# Fitting an antibody to a charged surface on a VOC family protein

A surface that mixes acidic and basic side chains poses an awkward chemical problem. A charge placed to attract one residue may repel its neighbor, and any polar group that becomes buried needs a partner to replace the water it loses. Here an antibody Fv faced such a surface on an Actinomycetota VOC family protein.

Target sequence: MPEQPATISYIELPATELKDTKSFYTAVFGWSWVDYGPNYAAFAGAGIDGGFNTEATPATPHESGAESSNGPFVLFAANDLGAMERKIRDAGGEIVSGPYAYPGGNRFHFRDPSGNILGVYKSG

Starting antibody: VH: QVQLVQSGAEVKKPGSSVKVSCKASGYDFRMFEIHWVRQAPGQGLEWMGVISIKSGRTDYNQRFKGRVTITADESTSTAYMELSSLRSEDTAVYYCARANPRSRYADYWGQGTLVTVSS VL: DIVMTQTPLSLSVTPGQPASISCRSSRSLEDSDGNTLLHWYLQKPGQSPQLLIYKVSMRDIGVPDRFSGSGSGTDFTLKISRVEAEDVGVYYCSQGLEYPVTFGQGTKLEIK

Folding the sequences together gives this model.
Amino acid sequence: MPEQPATISYIELPATELKDTKSFYTAVFGWSWVDYGPNYAAFAGAGIDGGFNTEATPATPHESGAESSNGPFVLFAANDLGAMERKIRDAGGEIVSGPYAYPGGNRFHFRDPSGNILGVYKSG
Amino acid sequence: QVQLVQSGAEVKKPGSSVKVSCKASGYDFRMFEIHWVRQAPGQGLEWMGVISIKSGRTDYNQRFKGRVTITADESTSTAYMELSSLRSEDTAVYYCARANPRSRYADYWGQGTLVTVSS
Amino acid sequence: DIVMTQTPLSLSVTPGQPASISCRSSRSLEDSDGNTLLHWYLQKPGQSPQLLIYKVSMRDIGVPDRFSGSGSGTDFTLKISRVEAEDVGVYYCSQGLEYPVTFGQGTKLEIK
């Protein structure tokens, strides 16, 4: 059988602690969890597998008010940016920029409980 | 459906104390601060103090000289503000507000509790 | 304590006309992360305060785009491009940089 092209299959993010992280992503995105010891939790339901590692440090924010990460930037698709903004804020996240228009649609960026900066977009 | 529901209006005599409750619902209580702000009749807003729910840490406006005590019960998602040694000048509407702990903007406010201090 | 000074303290505006409210702080409101912690609230008659704008220019969910905030350092402005009857009330600026949290004196907006 021919070797298939490599694909992105797993994403690992830093966390300051797992309890707040699991609570946030469950409340906002409905993820489920499997713990692998005290320092790692794997998530499911994100469309790609991944996990949070408390032994990793969040990427240092860019200058100009920390609107994006210095590393890979994760974006979530949503149909209603206002509803997502409210969920994120009510779960303890903070909106750091937007919503604003860009060639792919509209988006905003948020900070999660560990200081990771991520985004939510709506096509259009 | 974020709500902050405060206890009802109170009439108090000078020298007594009042304790106002603020029951939060519809959000992750631990992830926010609860601030207390009062407004005397016809006056502006006056910050009284804050509690960080996660850490239990409080901070108070020194103008009240130790007369204010703010507490919270995480199991009931309820914050409390107690003002002691009441004076007629303490007649005001007392608000609780949920605030972002990083930037300290208050995006949800309780309905207010009128406390009247009279002889 | 950081002193917040609003001008004017009262405005009377014809419907459909713009309004502008100034807020000055006694010190810079920039935090160590480069955020400016200046916020605007509206208290409509008989109601609790409500958040309009946070961090200078971020409109809260549901706030119409005719409200805009600007400024930096110690000088900040709230603008309403076209005043409507529902905008009546008292506007407050506030700083979130340090305790005690402090508010401006309020600016009462009325329709004439």

All structures and outcomes were computed, and none was measured in a laboratory. The prefixes H: and L: mark the antibody's heavy and light chains, each numbered sequentially; residues without a prefix belong to the target.

## Trial 1: H:Arg30 to Lys

Once H:Arg30 was changed to Lys, the antibody was predicted to grip more loosely than the starting design. In CDR-H1, the arginine had formed a salt bridge with Asp20 while lying near the like-charged Lys19. Lysine kept the bridge and avoided that close approach, so the contacts did not explain the decline. Arginine was retained.

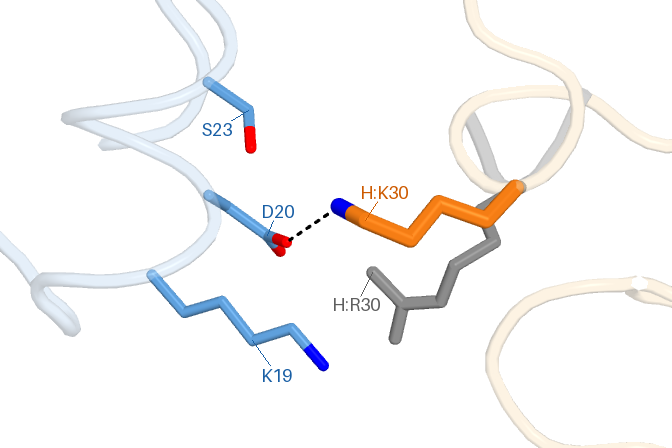
H:Arg30 to Lys beside Lys19, Asp20 and Ser23, with the old side chain gray, the new one orange and target residues blue. Only one of the repeated predictions is pictured each time, with dashes for its possible hydrogen bonds; the discussion ignores those that don't recur across predictions.

## Trial 2: H:Arg102 to His

The H:Arg102 to His variant was predicted to roughly preserve affinity. This CDR-H3 arginine had paired with Glu94 but also rested against the positive Arg111, whereas histidine only grazed Glu94. An attraction and a repulsion may have disappeared together and canceled. The mutation was not adopted.

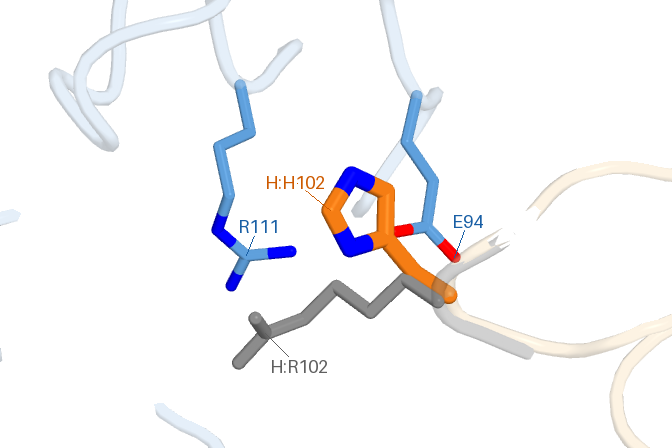
H:Arg102 to His near Glu94 and Arg111.

## Trial 3: H:Phe32 to Tyr

Against the best design so far, H:Phe32 to Tyr gave far weaker predicted binding. The CDR-H1 phenylalanine had lain against Asp90 and Gly92, where a helix ends. Tyrosine could not be placed reliably. Its added hydroxyl may have lacked room or a partner, and phenylalanine stayed.

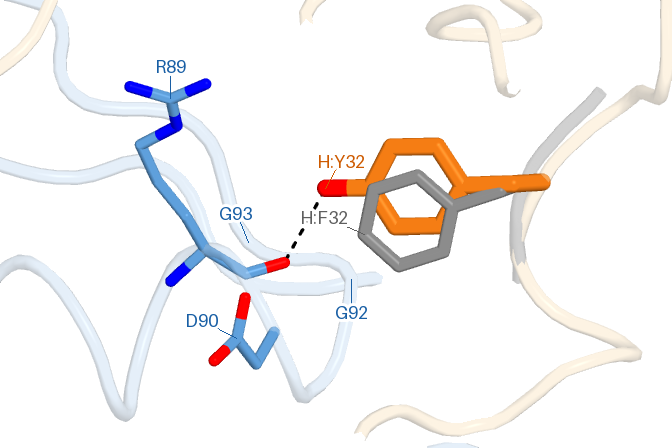
H:Phe32 to Tyr near Arg89, Asp90, Gly92 and Gly93.

## Trial 4: H:Arg98 to Gln

The computed effect of H:Arg98 to Gln on binding was strongly negative. From the base of CDR-H3, arginine had made a salt bridge with Asp90; the variant's binding geometry was uncertain. Glutamine is shorter and neutral, so the result suggested that this charge pair anchored the interface. Arginine was kept.

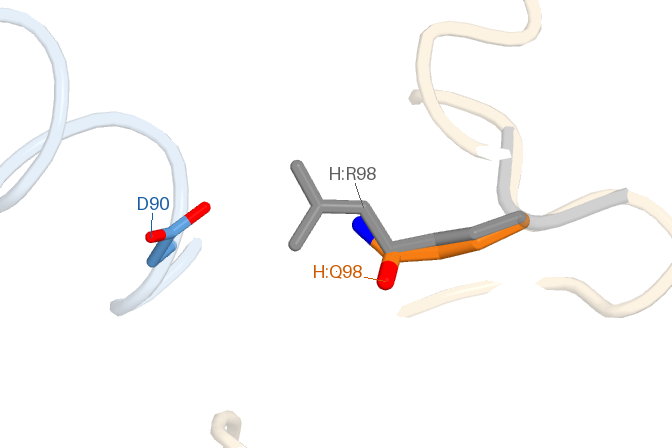
H:Arg98 to Gln near Asp90, with the variant superimposed on the earlier design's pose.

## Trial 5: H:Asp107 to Glu

With H:Asp107 changed to Glu, the modelled grip loosened. Both acids formed a salt bridge from CDR-H3 to Arg89, and glutamate also packed against it. New hydrogen bonds linked H:Tyr105 to Glu94 and H:Tyr108 to Arg89. However, H:Arg98 now lay close to the like-charged Arg89, and hydrogen bonds from H:Asp28 and L:Lys55 to the backbones of Asp90 and Ile95 were lost. The extra methylene probably disturbed the surrounding network. Aspartate remained.

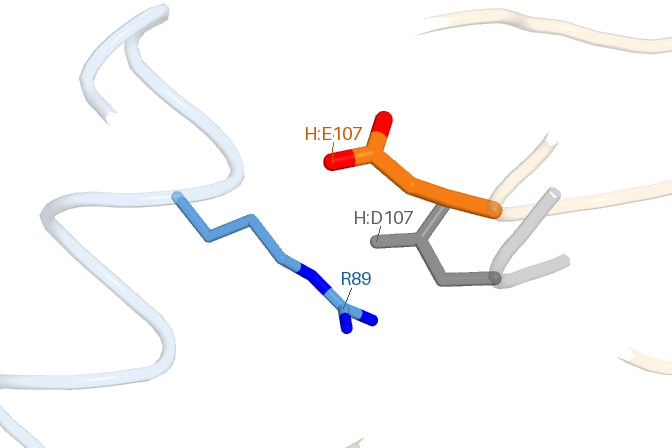
H:Asp107 to Glu beside Arg89.

## Trial 6: H:Phe32 to Arg

The H:Phe32 to Arg variant was predicted to lower affinity sharply and was discarded. Phenylalanine's packing on Asp90 and Gly92 gave way to an arrangement too uncertain to interpret. Although a nearby acid might seem to invite arginine, this result and the tyrosine one suggested a spot that disfavored longer, polar-tipped side chains.

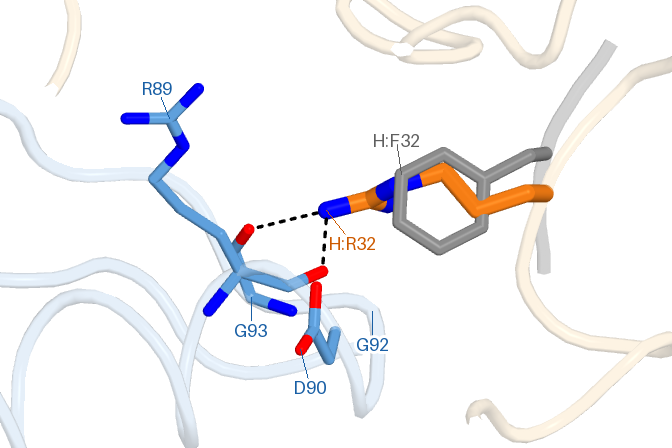
H:Phe32 to Arg near Arg89, Asp90, Gly92 and Gly93.

## Trial 7: H:Arg30 to Tyr and H:Phe32 to Leu

Together, H:Arg30 to Tyr and H:Phe32 to Leu gave stronger predicted binding, and the pair became the best design so far. Tyrosine gave up the Asp20 salt bridge but replaced the like-charge approach to Lys19 with packing and a hydrogen bond. Leucine, compact and nonpolar, kept phenylalanine's contacts with Asp90 and Gly92. Either mutation, or both, could have supplied the gain.

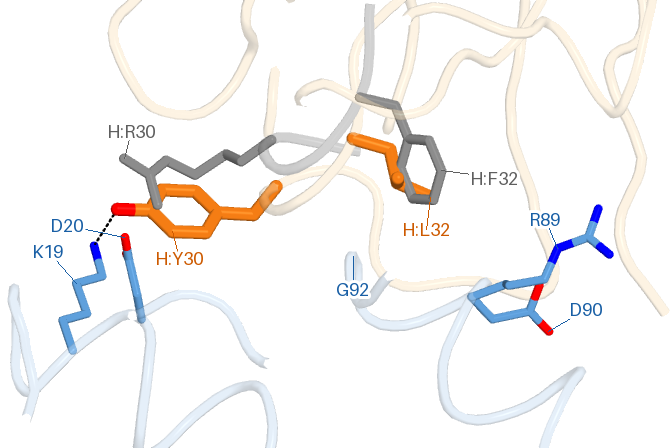
H:Arg30 to Tyr and H:Phe32 to Leu among Lys19, Asp20, Arg89, Asp90 and Gly92.

## Trial 8: H:Tyr30 to Gln and L:Glu30 to Asp

The computed outcome of H:Tyr30 to Gln with L:Glu30 to Asp was strongly negative for binding. Glutamine merely brushed Lys19 and Ser23, losing tyrosine's packing and hydrogen bond. In CDR-L1, glutamate had hydrogen-bonded to Ser64, but the shorter aspartate found no lasting partner. The backbone bond between H:Asp28 and Asp90 also disappeared. The blame could not be divided, and neither mutation was kept.

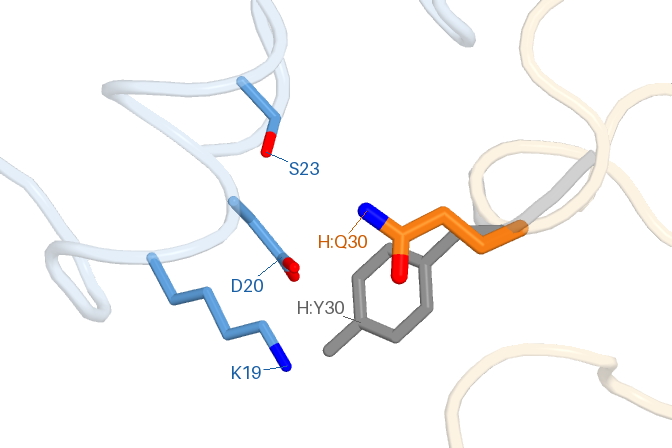
H:Tyr30 to Gln near Lys19, Asp20 and Ser23.

## Trial 9: L:Asn35 to Thr

After L:Asn35 was changed to Thr, the antibody was expected to hold about as tightly as the best design so far. This CDR-L1 position traded a glancing contact with Arg111 for one with Gly65. Neither side chain appeared to contribute much, and asparagine stayed.

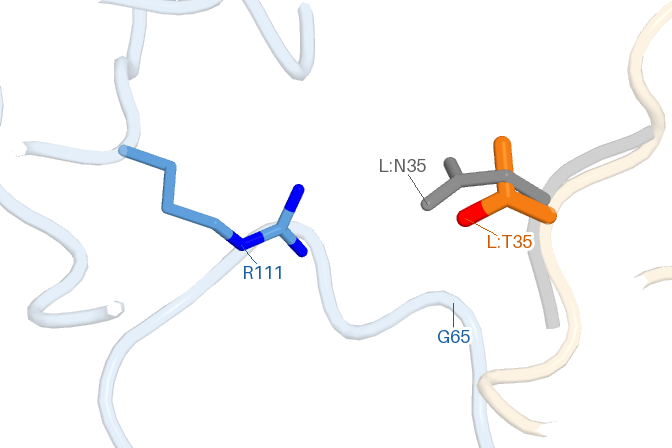
L:Asn35 to Thr near Gly65 and Arg111.

## Trial 10: H:Asp28 to Ile

The H:Asp28 to Ile variant was predicted to enhance affinity and was carried forward. Aspartate in CDR-H1 had hydrogen-bonded to Ser23. Isoleucine instead packed against Ser23, Ala27 and Ala91, spanning two helices while preserving the backbone bond to Asp90. The alanine methyl groups probably suited a hydrocarbon better than a carboxylate. Nearby, H:Tyr30 exchanged its hydrogen bond with Lys19 for bonds with Asp20 and Ser23, and H:Met31 gained packing on Gly92.

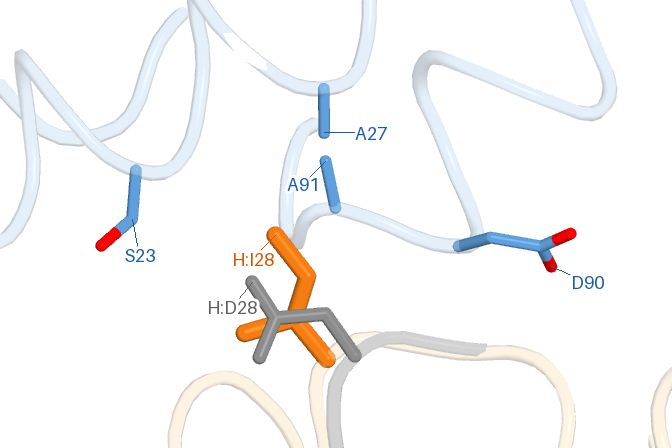
H:Asp28 to Ile among Ser23, Ala27, Asp90 and Ala91.

## Trial 11: H:Arg102 to Tyr

Compared with the best design so far, H:Arg102 to Tyr was about equivalent in predicted binding. By this stage the arginine lay against Arg111 without its earlier Glu94 salt bridge. Tyrosine packed on both residues and removed the like-charge pairing, yet brought no clear benefit. As with histidine, the position seemed tolerant, and arginine was retained.

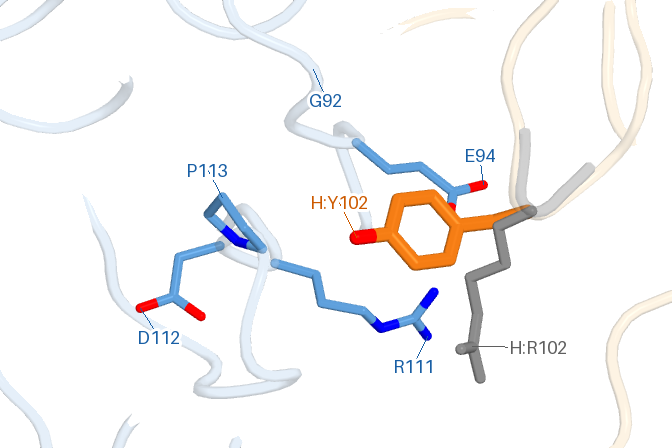
H:Arg102 to Tyr near Gly92, Glu94, Arg111, Asp112 and Pro113.

## Trial 12: H:Gly26 to Arg

The computed effect of H:Gly26 to Arg was a large loss of binding, so glycine stayed. Both residues made only marginal contact with Asp90. H:Leu32 lost its packing on Asp90, while H:Arg102 gained packing on Glu94. These small shifts hardly explained the decline. Glycine permits backbone angles that strain other residues, and CDR-H1 may have needed that freedom.

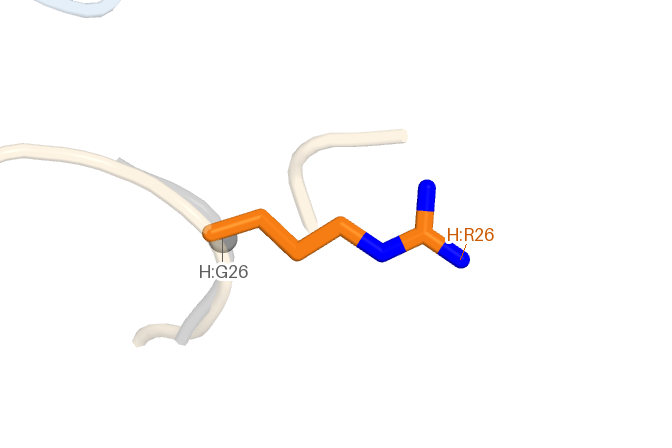
H:Gly26 to Arg, with no target residue near enough to be drawn.

## Trial 13: H:Met31 to Asn

Once H:Met31 became Asn, the predicted grip tightened, giving a new best design so far. This CDR-H1 methionine had packed against Asp20, Ala91, Gly92 and Pro113. Asparagine kept the first two contacts and added hydrogen bonds to Ser23 and the backbones of Asp20 and Ala91. Its short amide probably satisfied polar groups that methionine could only cover.

The neighbors adjusted as well. H:Ile28 lost its packing on Ser23. H:Tyr30 gave up its hydrogen bonds to Asp20 and Ser23, formed one with Glu17, and packed against Glu17 and Asp20.

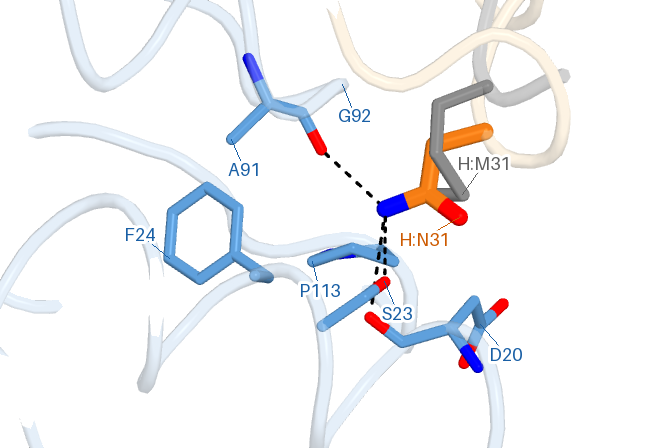
H:Met31 to Asn among Asp20, Ser23, Phe24, Ala91, Gly92 and Pro113.

## Trial 14: H:Tyr30 to Arg and H:Tyr105 to Leu

The variant combining H:Tyr30 to Arg and H:Tyr105 to Leu was predicted to lower affinity greatly and was dropped. Arginine restored the Asp20 salt bridge and the like-charge approach to Lys19, at the expense of tyrosine's packing and Glu17 hydrogen bond. In CDR-H3, H:Tyr105 had skimmed Arg89 and Glu94, while leucine made no stable contact.

H:Asn31 also lost its hold on Asp20 and Ser23. H:Arg98 gained packing on Asp90 but approached Arg89, and H:Asn100 bonded to the Gly93 backbone. Disruption around CDR-H1 was a plausible cause, though neither mutation was tested alone.

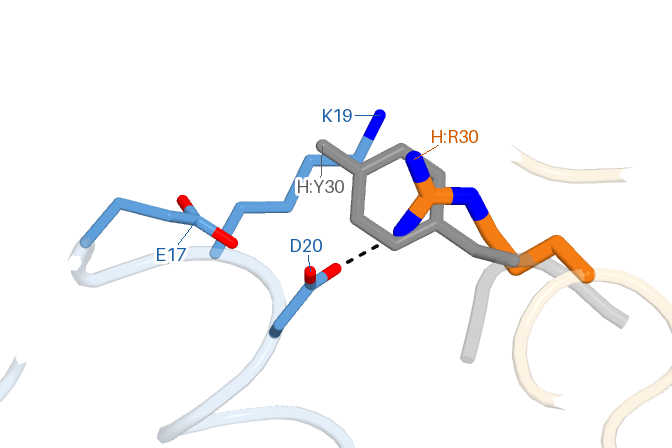
H:Tyr30 to Arg near Glu17, Lys19 and Asp20.

## What the target favored

The best design overall came from trial 13 and carried four CDR-H1 mutations: H:Asp28 to Ile, H:Arg30 to Tyr, H:Met31 to Asn and H:Phe32 to Leu. Its interface was modelled with confidence, and its predicted binding was far stronger than the starting design's.

Final antibody: VH: QVQLVQSGAEVKKPGSSVKVSCKASGYIFYNLEIHWVRQAPGQGLEWMGVISIKSGRTDYNQRFKGRVTITADESTSTAYMELSSLRSEDTAVYYCARANPRSRYADYWGQGTLVTVSS VL: DIVMTQTPLSLSVTPGQPASISCRSSRSLEDSDGNTLLHWYLQKPGQSPQLLIYKVSMRDIGVPDRFSGSGSGTDFTLKISRVEAEDVGVYYCSQGLEYPVTFGQGTKLEIK

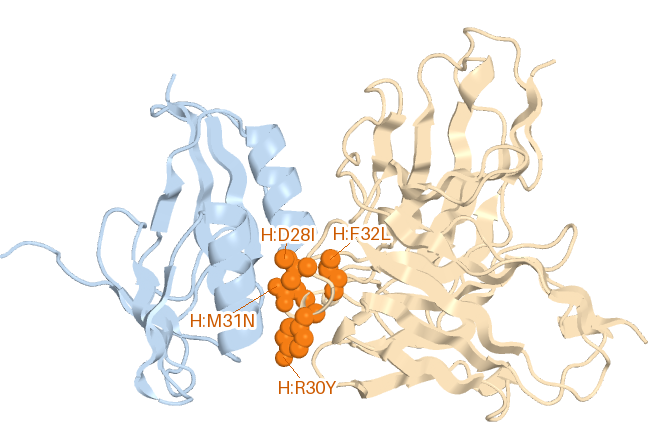
The final complex, with the target pale blue, the antibody pale orange and the mutated side chains as orange spheres.

The predictions favored keeping the charge pairs of H:Arg98 with Asp90 and H:Asp107 with Arg89. Further salt bridges, not tested by mutation, joined H:Lys54 to Asp20, H:Glu74 to Lys19, L:Lys55 to Glu94 and L:Asp60 to Arg89.

Within CDR-H1, they favored a branched hydrocarbon at H:28 against Ala27 and Ala91, and a short amide at H:31 bonding to Ser23 and the nearby backbone. Tyrosine at H:30, covering Glu17, Lys19 and Asp20, and nonpolar leucine at H:32, over Gly92, were supported as a pair. H:102 and L:35 tolerated the substitutions tried.

The predictions argued against tyrosine or arginine at H:32, arginine in place of H:Gly26, lysine at H:30, neutralizing H:Arg98 and lengthening H:Asp107. They favored a binder that kept its central salt bridges and fitted uncharged side chains to the helices beside them.